The target was a bacterial winged helix-turn-helix transcriptional regulator: MLDDDPVFKALADPVRRLLLDLLFAQDGRSLGELDAAVNEHTEMTRFGVSKHLRQLENAGLVLTRKRGRTKHHYLNPVPIQQIHQRWIGKYTERAGIASVLLGMKEHLEQSPDEPKRPGHEPKDES

The starting antibody Fv, numbered sequentially along each chain, was: VH: EVQLVQSGAEVKKPGESLKISCKGSGYNFNIAIIGWVRQMPGKGLEWMGLIDLYLNKIEYSPSFQGQVTISADKSITTAYLQWSSLKASDTAMYYCARIQKTLTETSISWGQGTLVTVSS VL: DIVMTQTPLSSPVTLGQPASISCRSSQSLLFDEGSNDLSWLQQRPGQPPRLLIYEASNRASGVPDRFSGSGAGTDFTLKISRVEAEDVGVYYCMQTAEYPYTFGGGTKVEIK

Folding the sequences together gives this model.
């Protein structure tokens, strides 16, 4: 069993999830750019942003590269993709099945003698 | 833990091609930075270039641009340094190095070196 | 290219005595977080290089505390407080502030 605890701990903070979303939208940002972007959503010191980035980096979710005289930060989605494939993905599939079953329940309550089945389940493209 | 194991010593003649290897373990190769350093006999260290495996970028020092080719194969976690036509002046020890820069520290792990001897 | 100038070229030292090595860069090695992108390497005879000091003053993991680095901007110093027999070798400063990375010419430390 692979130990995903560091990734889950890193994701358990709204500022860290925001940082991942910011890097998803525009990768390769400096600390100053990320600090400015975070502060559009919440008040946080540059030291606070740097601490969160370190925690994301320790969990393998962020990479640091030096470009000129400035460090730039990049999203590494692989640990998230692996957790999705190994574990979280089954729950999203079940949630889709639950949505279909709720639709069938509503149909059966309106027309109990005629069961209705969806033609296709939604496709997962992520 | 981190290990870089280089291919064995080579004895070559001028004009021959050569590709030497650096196989890594104990770290995520797919996001690593691997550099190559030359040390001519009795001389100091010279930075040749690097490959950033996350960004898929290669940077050469100007004196080595066009003189060597740096490459990698992620499927076997191996970086390469190669010459299409060796010169006697290519006689040197060649080191690979894995460079990791984080927010707070730098670490460098070195291969054991590959001695290349080019003589008639 | 940033030129790295090391002095002295050779430092014969009596066992147990201090050694001091100077490194000067042609340009500032300071980057935007207030750190200096200067490393010190040790190469013992017949061995690959080994990182001793990163960012001018931080000891790498497993490096004895008799090694210390100091300096900022363009002037840097490596000190060995008490030289031991195992400290024999060549010491290099290396900048990674900008590409291409460059080394100093090296300083040979030996027991006299």
């Amino acid at each position: 069993m692979l130990d995903d605890d560091p990734v889950f701990k890193a994701l358990a903070d709204p500022v860290r999830r925001l940082l991942l979303d910011l890097l998803f939208a525009q990768d390769g940002r400096s600390l100053g750019e990320l600090d400015a972007a975070v502060n559009e959503h919440t008040e946080m010191t540059r030291f606070g942003v740097s601490k969160h980035l370190r925690q994301l980096e320790n969990a393998g979710l962020v990479l640091t590269r030096k470009r000129g005289r400035t460090k730039h930060h990049y999203l590494n989605p692989v640990p998230i993709q692996q957790i999705h494939q190994r574990w979280i993905g089954k729950y999203t599939e079940r949630a889709g099945i639950a949505s279909v079953l709720l639709g069938m329940k509503e149909h059966l309550e309106q027309s109990p003698d005629e069961p209705k089945r969806p033609g296709h389940e939604p496709k997962d493209e992520s | 833990e981190v290990q870089l194991v280089q291919s064995g010593a080579e004895v070559k003649k001028p004009g021959e091609s050569l590709k030497i290897s650096c196989k890594g373990s104990g770290y995520n190769f797919n996001i690593a930075i691997i550099g190559w350093v030359r040390q001519m006999p009795g001389k100091g260290l010279e930075w040749m270039g690097l490959i950033d495996l996350y960004l898929n970028k290669i940077e050469y020092s100007p004196s080595f641009q066009g003189q060597v080719t740096i490459s990698a194969d992620k499927s076997i976690t191996t970086a390469y340094l190669q010459w299409s036509s060796l010169k006697a002046s290519d006689t040197a020890m060649y080191y690979c190095a894995r460079i990791q820069k984080t927010l707070t520290e730098t670490s460098i792990s070195w291969g054991q070196g590959t001695l290349v001897t080019v003589s008639s | 290219d940033i030129v790295m100038t090391q002095t002295p070229l050779s430092s014969p030292v009596t066992l147990g005595q201090p050694a001091s090595i100077s490194c000067r860069s042609s340009q500032s090695l300071l980057f935007d977080e207030g750190s200096n992108d200067l490393s010190w390497l040790q190469q013992r005879p017949g061995q690959p290089p080994r990182l001793l000091i990163y960012e001018a003053s931080n000891r790498a993991s497993g490096v004895p505390d008799r090694f210390s680095g100091s300096g900022a901007g363009t002037d840097f110093t490596l000190k060995i407080s008490r030289v031991e027999a195992e400290d024999v070798g060549v010491y290099y400063c290396m900048q990674t502030a900008e590409y291409p990375y460059t080394f100093g010419g090296g300083t040979k430390v030996e027991i006299k």

Every structure and every shift in binding described here was computed, not measured.

## Heavy-chain Lys57

The first mutant, heavy-chain lysine 57 to glutamate, was predicted to bind more tightly than the starting design. The lysine had no stable partner, whereas the glutamate formed a salt bridge with target Arg67. Reversing the charge probably turned a repulsion into an attraction. This mutant became the parent.

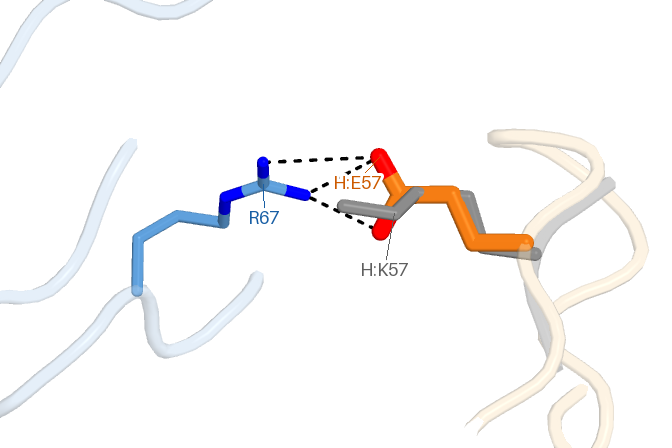
Heavy-chain lysine 57 (gray) to glutamate (orange), with target Arg67 (blue). Dashes in these pictures mark polar contacts in a single prediction; a bond that most other predictions lack is treated as absent in the text.

## Heavy-chain Ile31

According to the prediction, heavy-chain isoleucine 31 to valine made the antibody no better or worse at holding the target. Both residues rested against target Leu63 and made a backbone hydrogen bond to target Arg65, so the extra carbon seemed dispensable. The parent was kept.

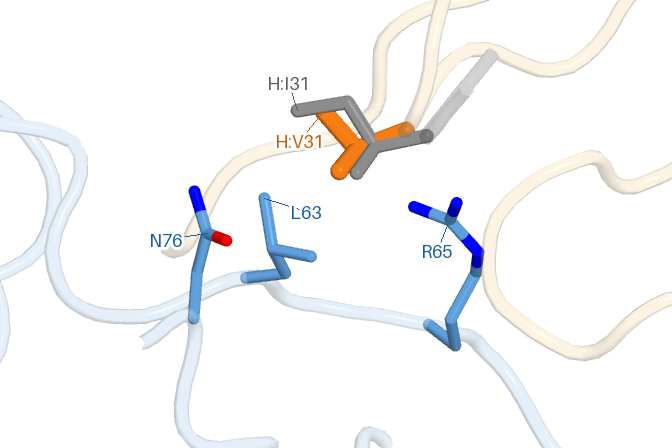
Heavy-chain isoleucine 31 to valine, with target Leu63, Arg65 and Asn76.

## Heavy-chain Leu55

Heavy-chain leucine 55 to aspartate was expected to weaken binding greatly and was dropped. The leucine had lain against target Tyr74. The mutant could not be placed reliably, but a short, charged side chain would plausibly be a poor partner for that ring.

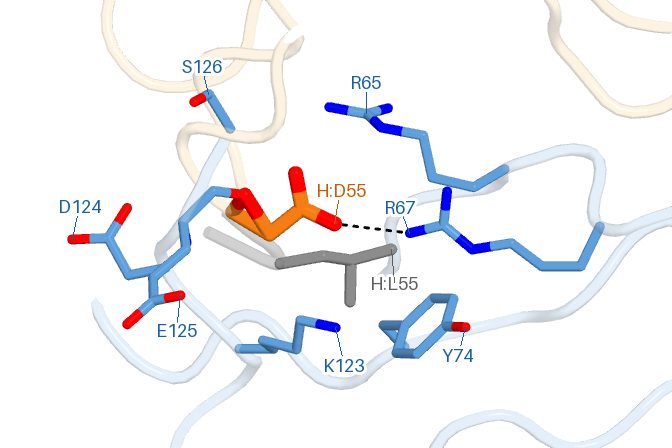
Heavy-chain leucine 55 to aspartate, with target residues including Arg65, Arg67 and Tyr74.

## Heavy-chain Thr102

Once heavy-chain threonine 102 was changed to arginine, the modelled interaction weakened. The arginine kept the threonine's contact with target Glu57 and hydrogen-bonded to that residue's backbone and to target Asn58. However, heavy-chain Leu103 lost its packing against target Leu53 and His73, and light-chain Thr96 lost its backbone bond to target Lys66. These losses apparently outweighed the gains, and the parent stood.

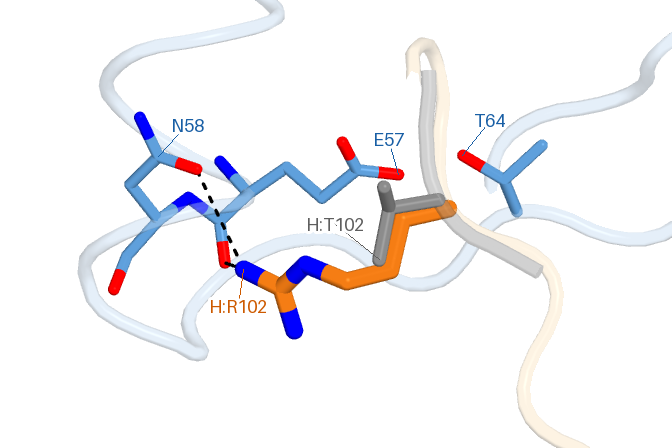
Heavy-chain threonine 102 to arginine, with target Glu57, Asn58 and Thr64.

## Heavy-chain Ile31 again

Heavy-chain isoleucine 31 to glutamate gave looser predicted binding than the parent and was set aside. The glutamate preserved the isoleucine's contacts and added a hydrogen bond to target Asn76, while heavy-chain Tyr54 lost one to target Asp27. Since valine was tolerated, the cost may have come from placing a charge against target Leu63.

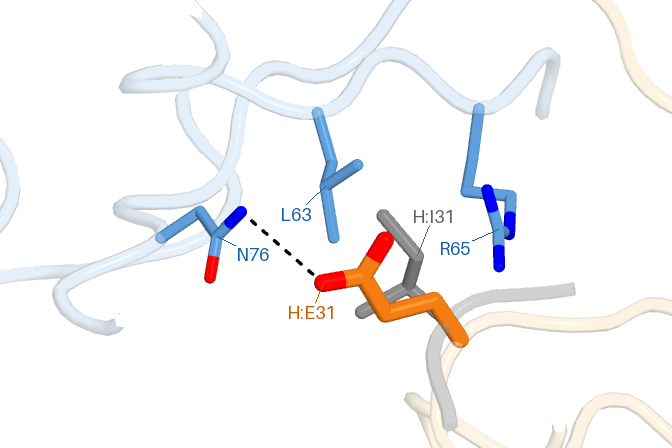
Heavy-chain isoleucine 31 to glutamate, with target Leu63, Arg65 and Asn76.

## Heavy-chain Asp52

In the prediction, heavy-chain aspartate 52 to glycine left the antibody far worse at holding the target. The aspartate had packed against target Arg65 and formed a salt bridge with it. No trustworthy structure emerged, but glycine has no side chain to fill either role. The aspartate stayed.

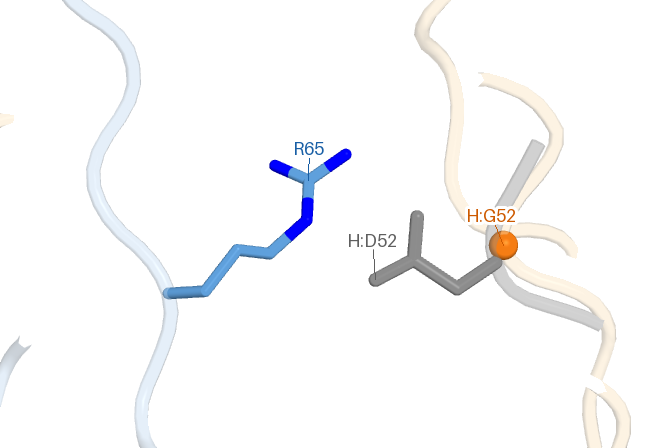
Heavy-chain aspartate 52 to glycine, overlaid on the parent's pose, with target Arg65.

## Light-chain Thr96

Light-chain threonine 96 to aspartate was expected to leave binding about the same. Both residues hydrogen-bonded to target Lys66 through their backbone, which may explain why the exchange mattered little. The parent was retained.

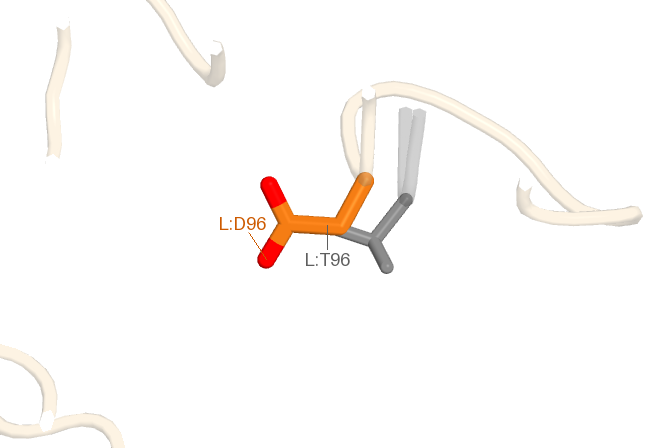
Light-chain threonine 96 to aspartate, with no target residue near enough to be drawn.

## Light-chain Asp37

When light-chain aspartate 37 was changed to phenylalanine, the computed interaction weakened sharply. The aspartate had formed a salt bridge with target Lys66. The mutant's arrangement was uncertain, but a bulky neutral ring presumably deprived that lysine of a countercharge. The mutation was discarded.

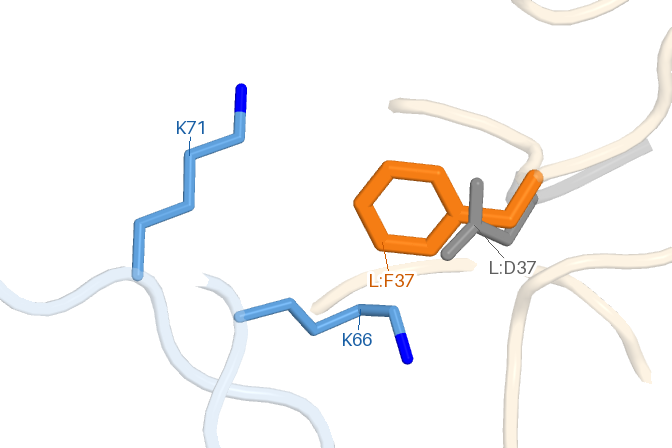
Light-chain aspartate 37 to phenylalanine, with target Lys66 and Lys71.

## Heavy-chain Lys101

Heavy-chain lysine 101 to phenylalanine gave much tighter predicted binding and was carried forward. The lysine had only grazed target Glu57 and Thr64, whereas the ring lay against target Lys66. Light-chain Phe31 and Asp32 gained contacts with target Thr70, although light-chain Ala97 lost its backbone bond to target Lys66. The ring probably suited that lysine's hydrocarbon stem better than another positive charge had.

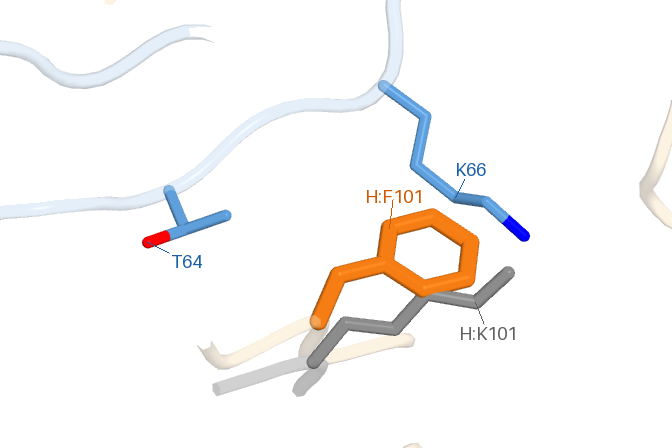
Heavy-chain lysine 101 to phenylalanine, with target Thr64 and Lys66.

## Light-chain Ala97

As modelled, light-chain alanine 97 to phenylalanine worsened the antibody's hold. The alanine had fitted against target Arg69, but the ring only brushed it and target Gly68. Light-chain Ser28 and Leu30 lost their backbone bonds to that arginine, and light-chain Asp32 traded its bond to target Thr70 for a salt bridge with the arginine. Although light-chain Glu33 took up the threonine, the added bulk seemed to unsettle the site. Alanine was kept.

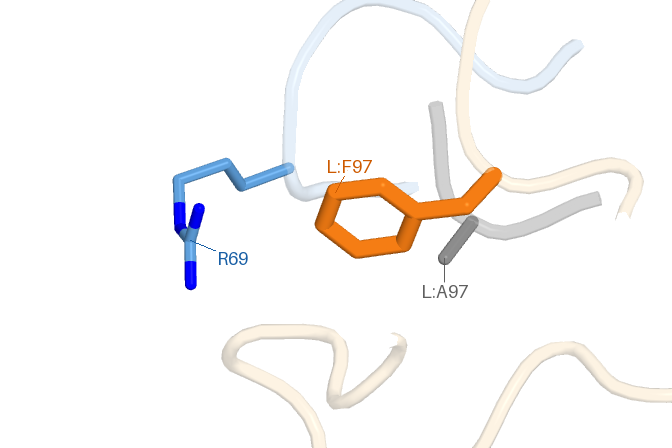
Light-chain alanine 97 to phenylalanine, with target Arg69.

## Light-chain Glu98

Light-chain glutamate 98 to lysine was expected to weaken binding severely and was dropped. The glutamate's packing and salt bridge with target Arg69 vanished, the lysine found no lasting partner, and light-chain Phe31 lost touch with target Thr70. Like charges probably repelled where opposite ones had paired.

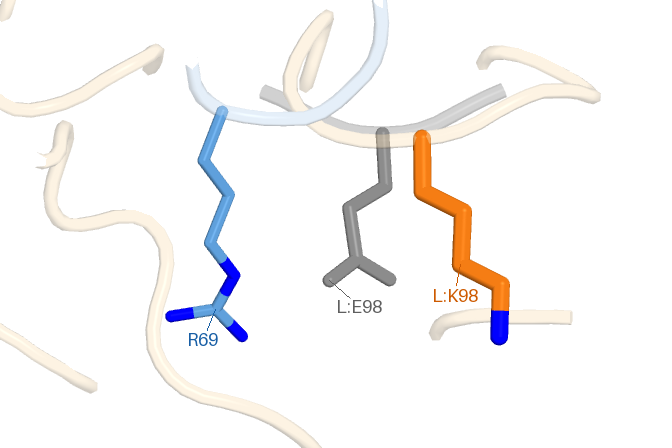
Light-chain glutamate 98 to lysine, with target Arg69.

## Light-chain Asp32

Once light-chain aspartate 32 was changed to threonine, the predicted interaction became far weaker. The aspartate had hydrogen-bonded to target Thr70 and, backbone to backbone, to target Arg69. Lost charge or added branching may have disturbed this pairing, but without a dependable structure the cause remained open. The parent stood.

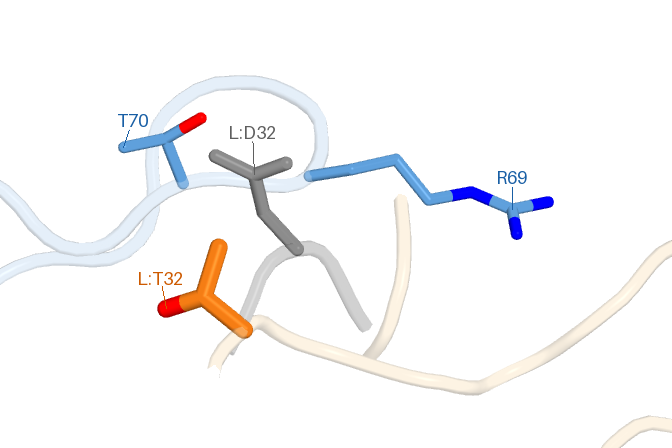
Light-chain aspartate 32 to threonine, overlaid on the parent's pose, with target Arg69 and Thr70.

## Light-chain Asp37 again

Light-chain aspartate 37 to glutamate gave tighter computed binding, and this mutant became the parent. The aspartate had paired with target Lys66 alone, while the glutamate packed against it and formed salt bridges with both it and target Lys71. Unlike phenylalanine, glutamate kept the charge, and its extra methylene apparently supplied the reach.

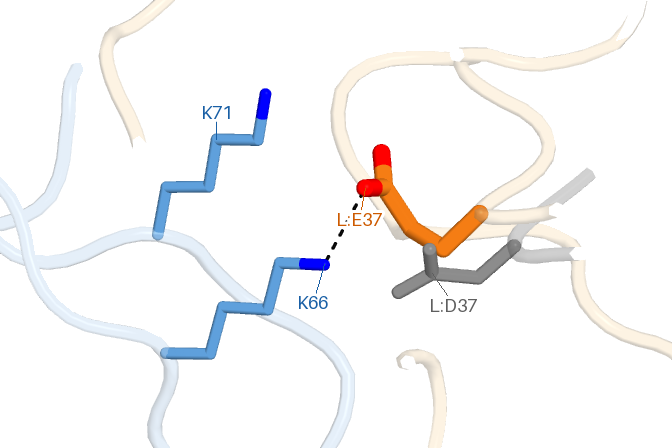
Light-chain aspartate 37 to glutamate, with target Lys66 and Lys71.

## Light-chain Phe31

According to the prediction, light-chain phenylalanine 31 to tryptophan loosened the antibody's hold. Both rings contacted target Lys66, Arg69, Thr70 and Lys71. However, heavy-chain Leu55 and light-chain Asp32 and Glu33 lost contacts with target Arg65, Thr70 and Lys71, respectively, suggesting that the larger ring shifted the surrounding fit. Phenylalanine stayed.

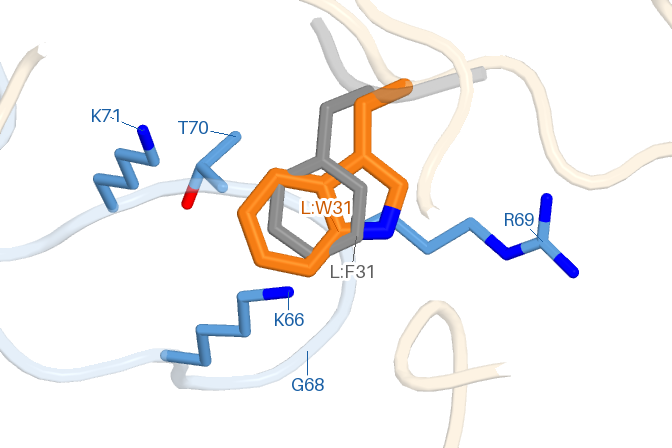
Light-chain phenylalanine 31 to tryptophan, with target Lys66, Gly68, Arg69, Thr70 and Lys71.

## Heavy-chain Tyr54

Heavy-chain tyrosine 54 to phenylalanine was expected to strengthen binding and was adopted. The ring still rested on target Leu63 and Tyr74, but hydrogen bonds to target Asp27 and the backbone of target Leu75 disappeared. The contacts alone did not explain the gain; perhaps those bonds had not repaid the cost of stripping water from the hydroxyl.

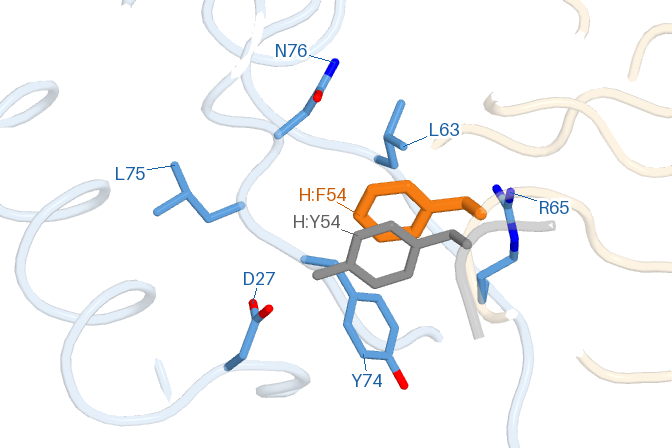
Heavy-chain tyrosine 54 to phenylalanine, with target residues including Asp27, Leu63, Tyr74 and Leu75.

## The resulting antibody

The best design combined heavy-chain Phe54, Glu57 and Phe101 with light-chain Glu37. Its interface was modelled with confidence, and its predicted binding was far better than that of the starting design.

Its sequence was: VH: EVQLVQSGAEVKKPGESLKISCKGSGYNFNIAIIGWVRQMPGKGLEWMGLIDLFLNEIEYSPSFQGQVTISADKSITTAYLQWSSLKASDTAMYYCARIQFTLTETSISWGQGTLVTVSS VL: DIVMTQTPLSSPVTLGQPASISCRSSQSLLFDEGSNELSWLQQRPGQPPRLLIYEASNRASGVPDRFSGSGAGTDFTLKISRVEAEDVGVYYCMQTAEYPYTFGGGTKVEIK

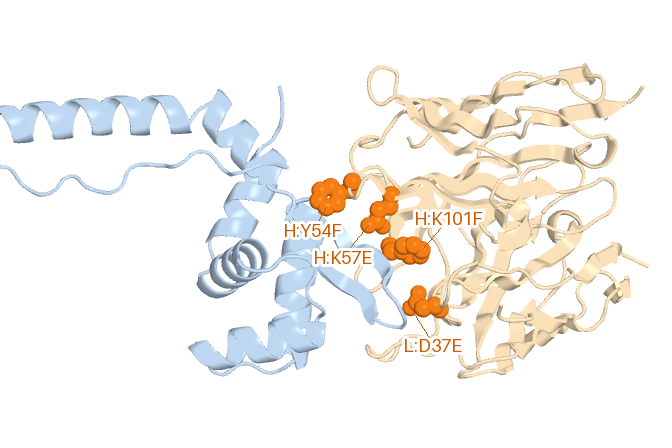
The final complex, with the target pale blue, the antibody pale orange and the mutated side chains as orange spheres.

The predictions favored acidic side chains facing the target's basic stretch from Arg65 to Lys71. Heavy-chain Asp52 and Glu57 met target Arg65 and Arg67, light-chain Glu37 spanned target Lys66 and Lys71, and light-chain Asp32 and Glu98 held the target loop around Arg69 and Thr70.

They also favored nonpolar packing: an aliphatic residue at heavy-chain 31, with heavy-chain Phe54 and Leu55, over target Leu63 and Tyr74, and phenylalanines at heavy-chain 101 and light-chain 31 against target Lys66. They disfavored removing or reversing the paired acids, putting charge on the nonpolar patch, and adding bulk at heavy-chain 102 or light-chain 31 and 97, where contacts were lost elsewhere in the interface.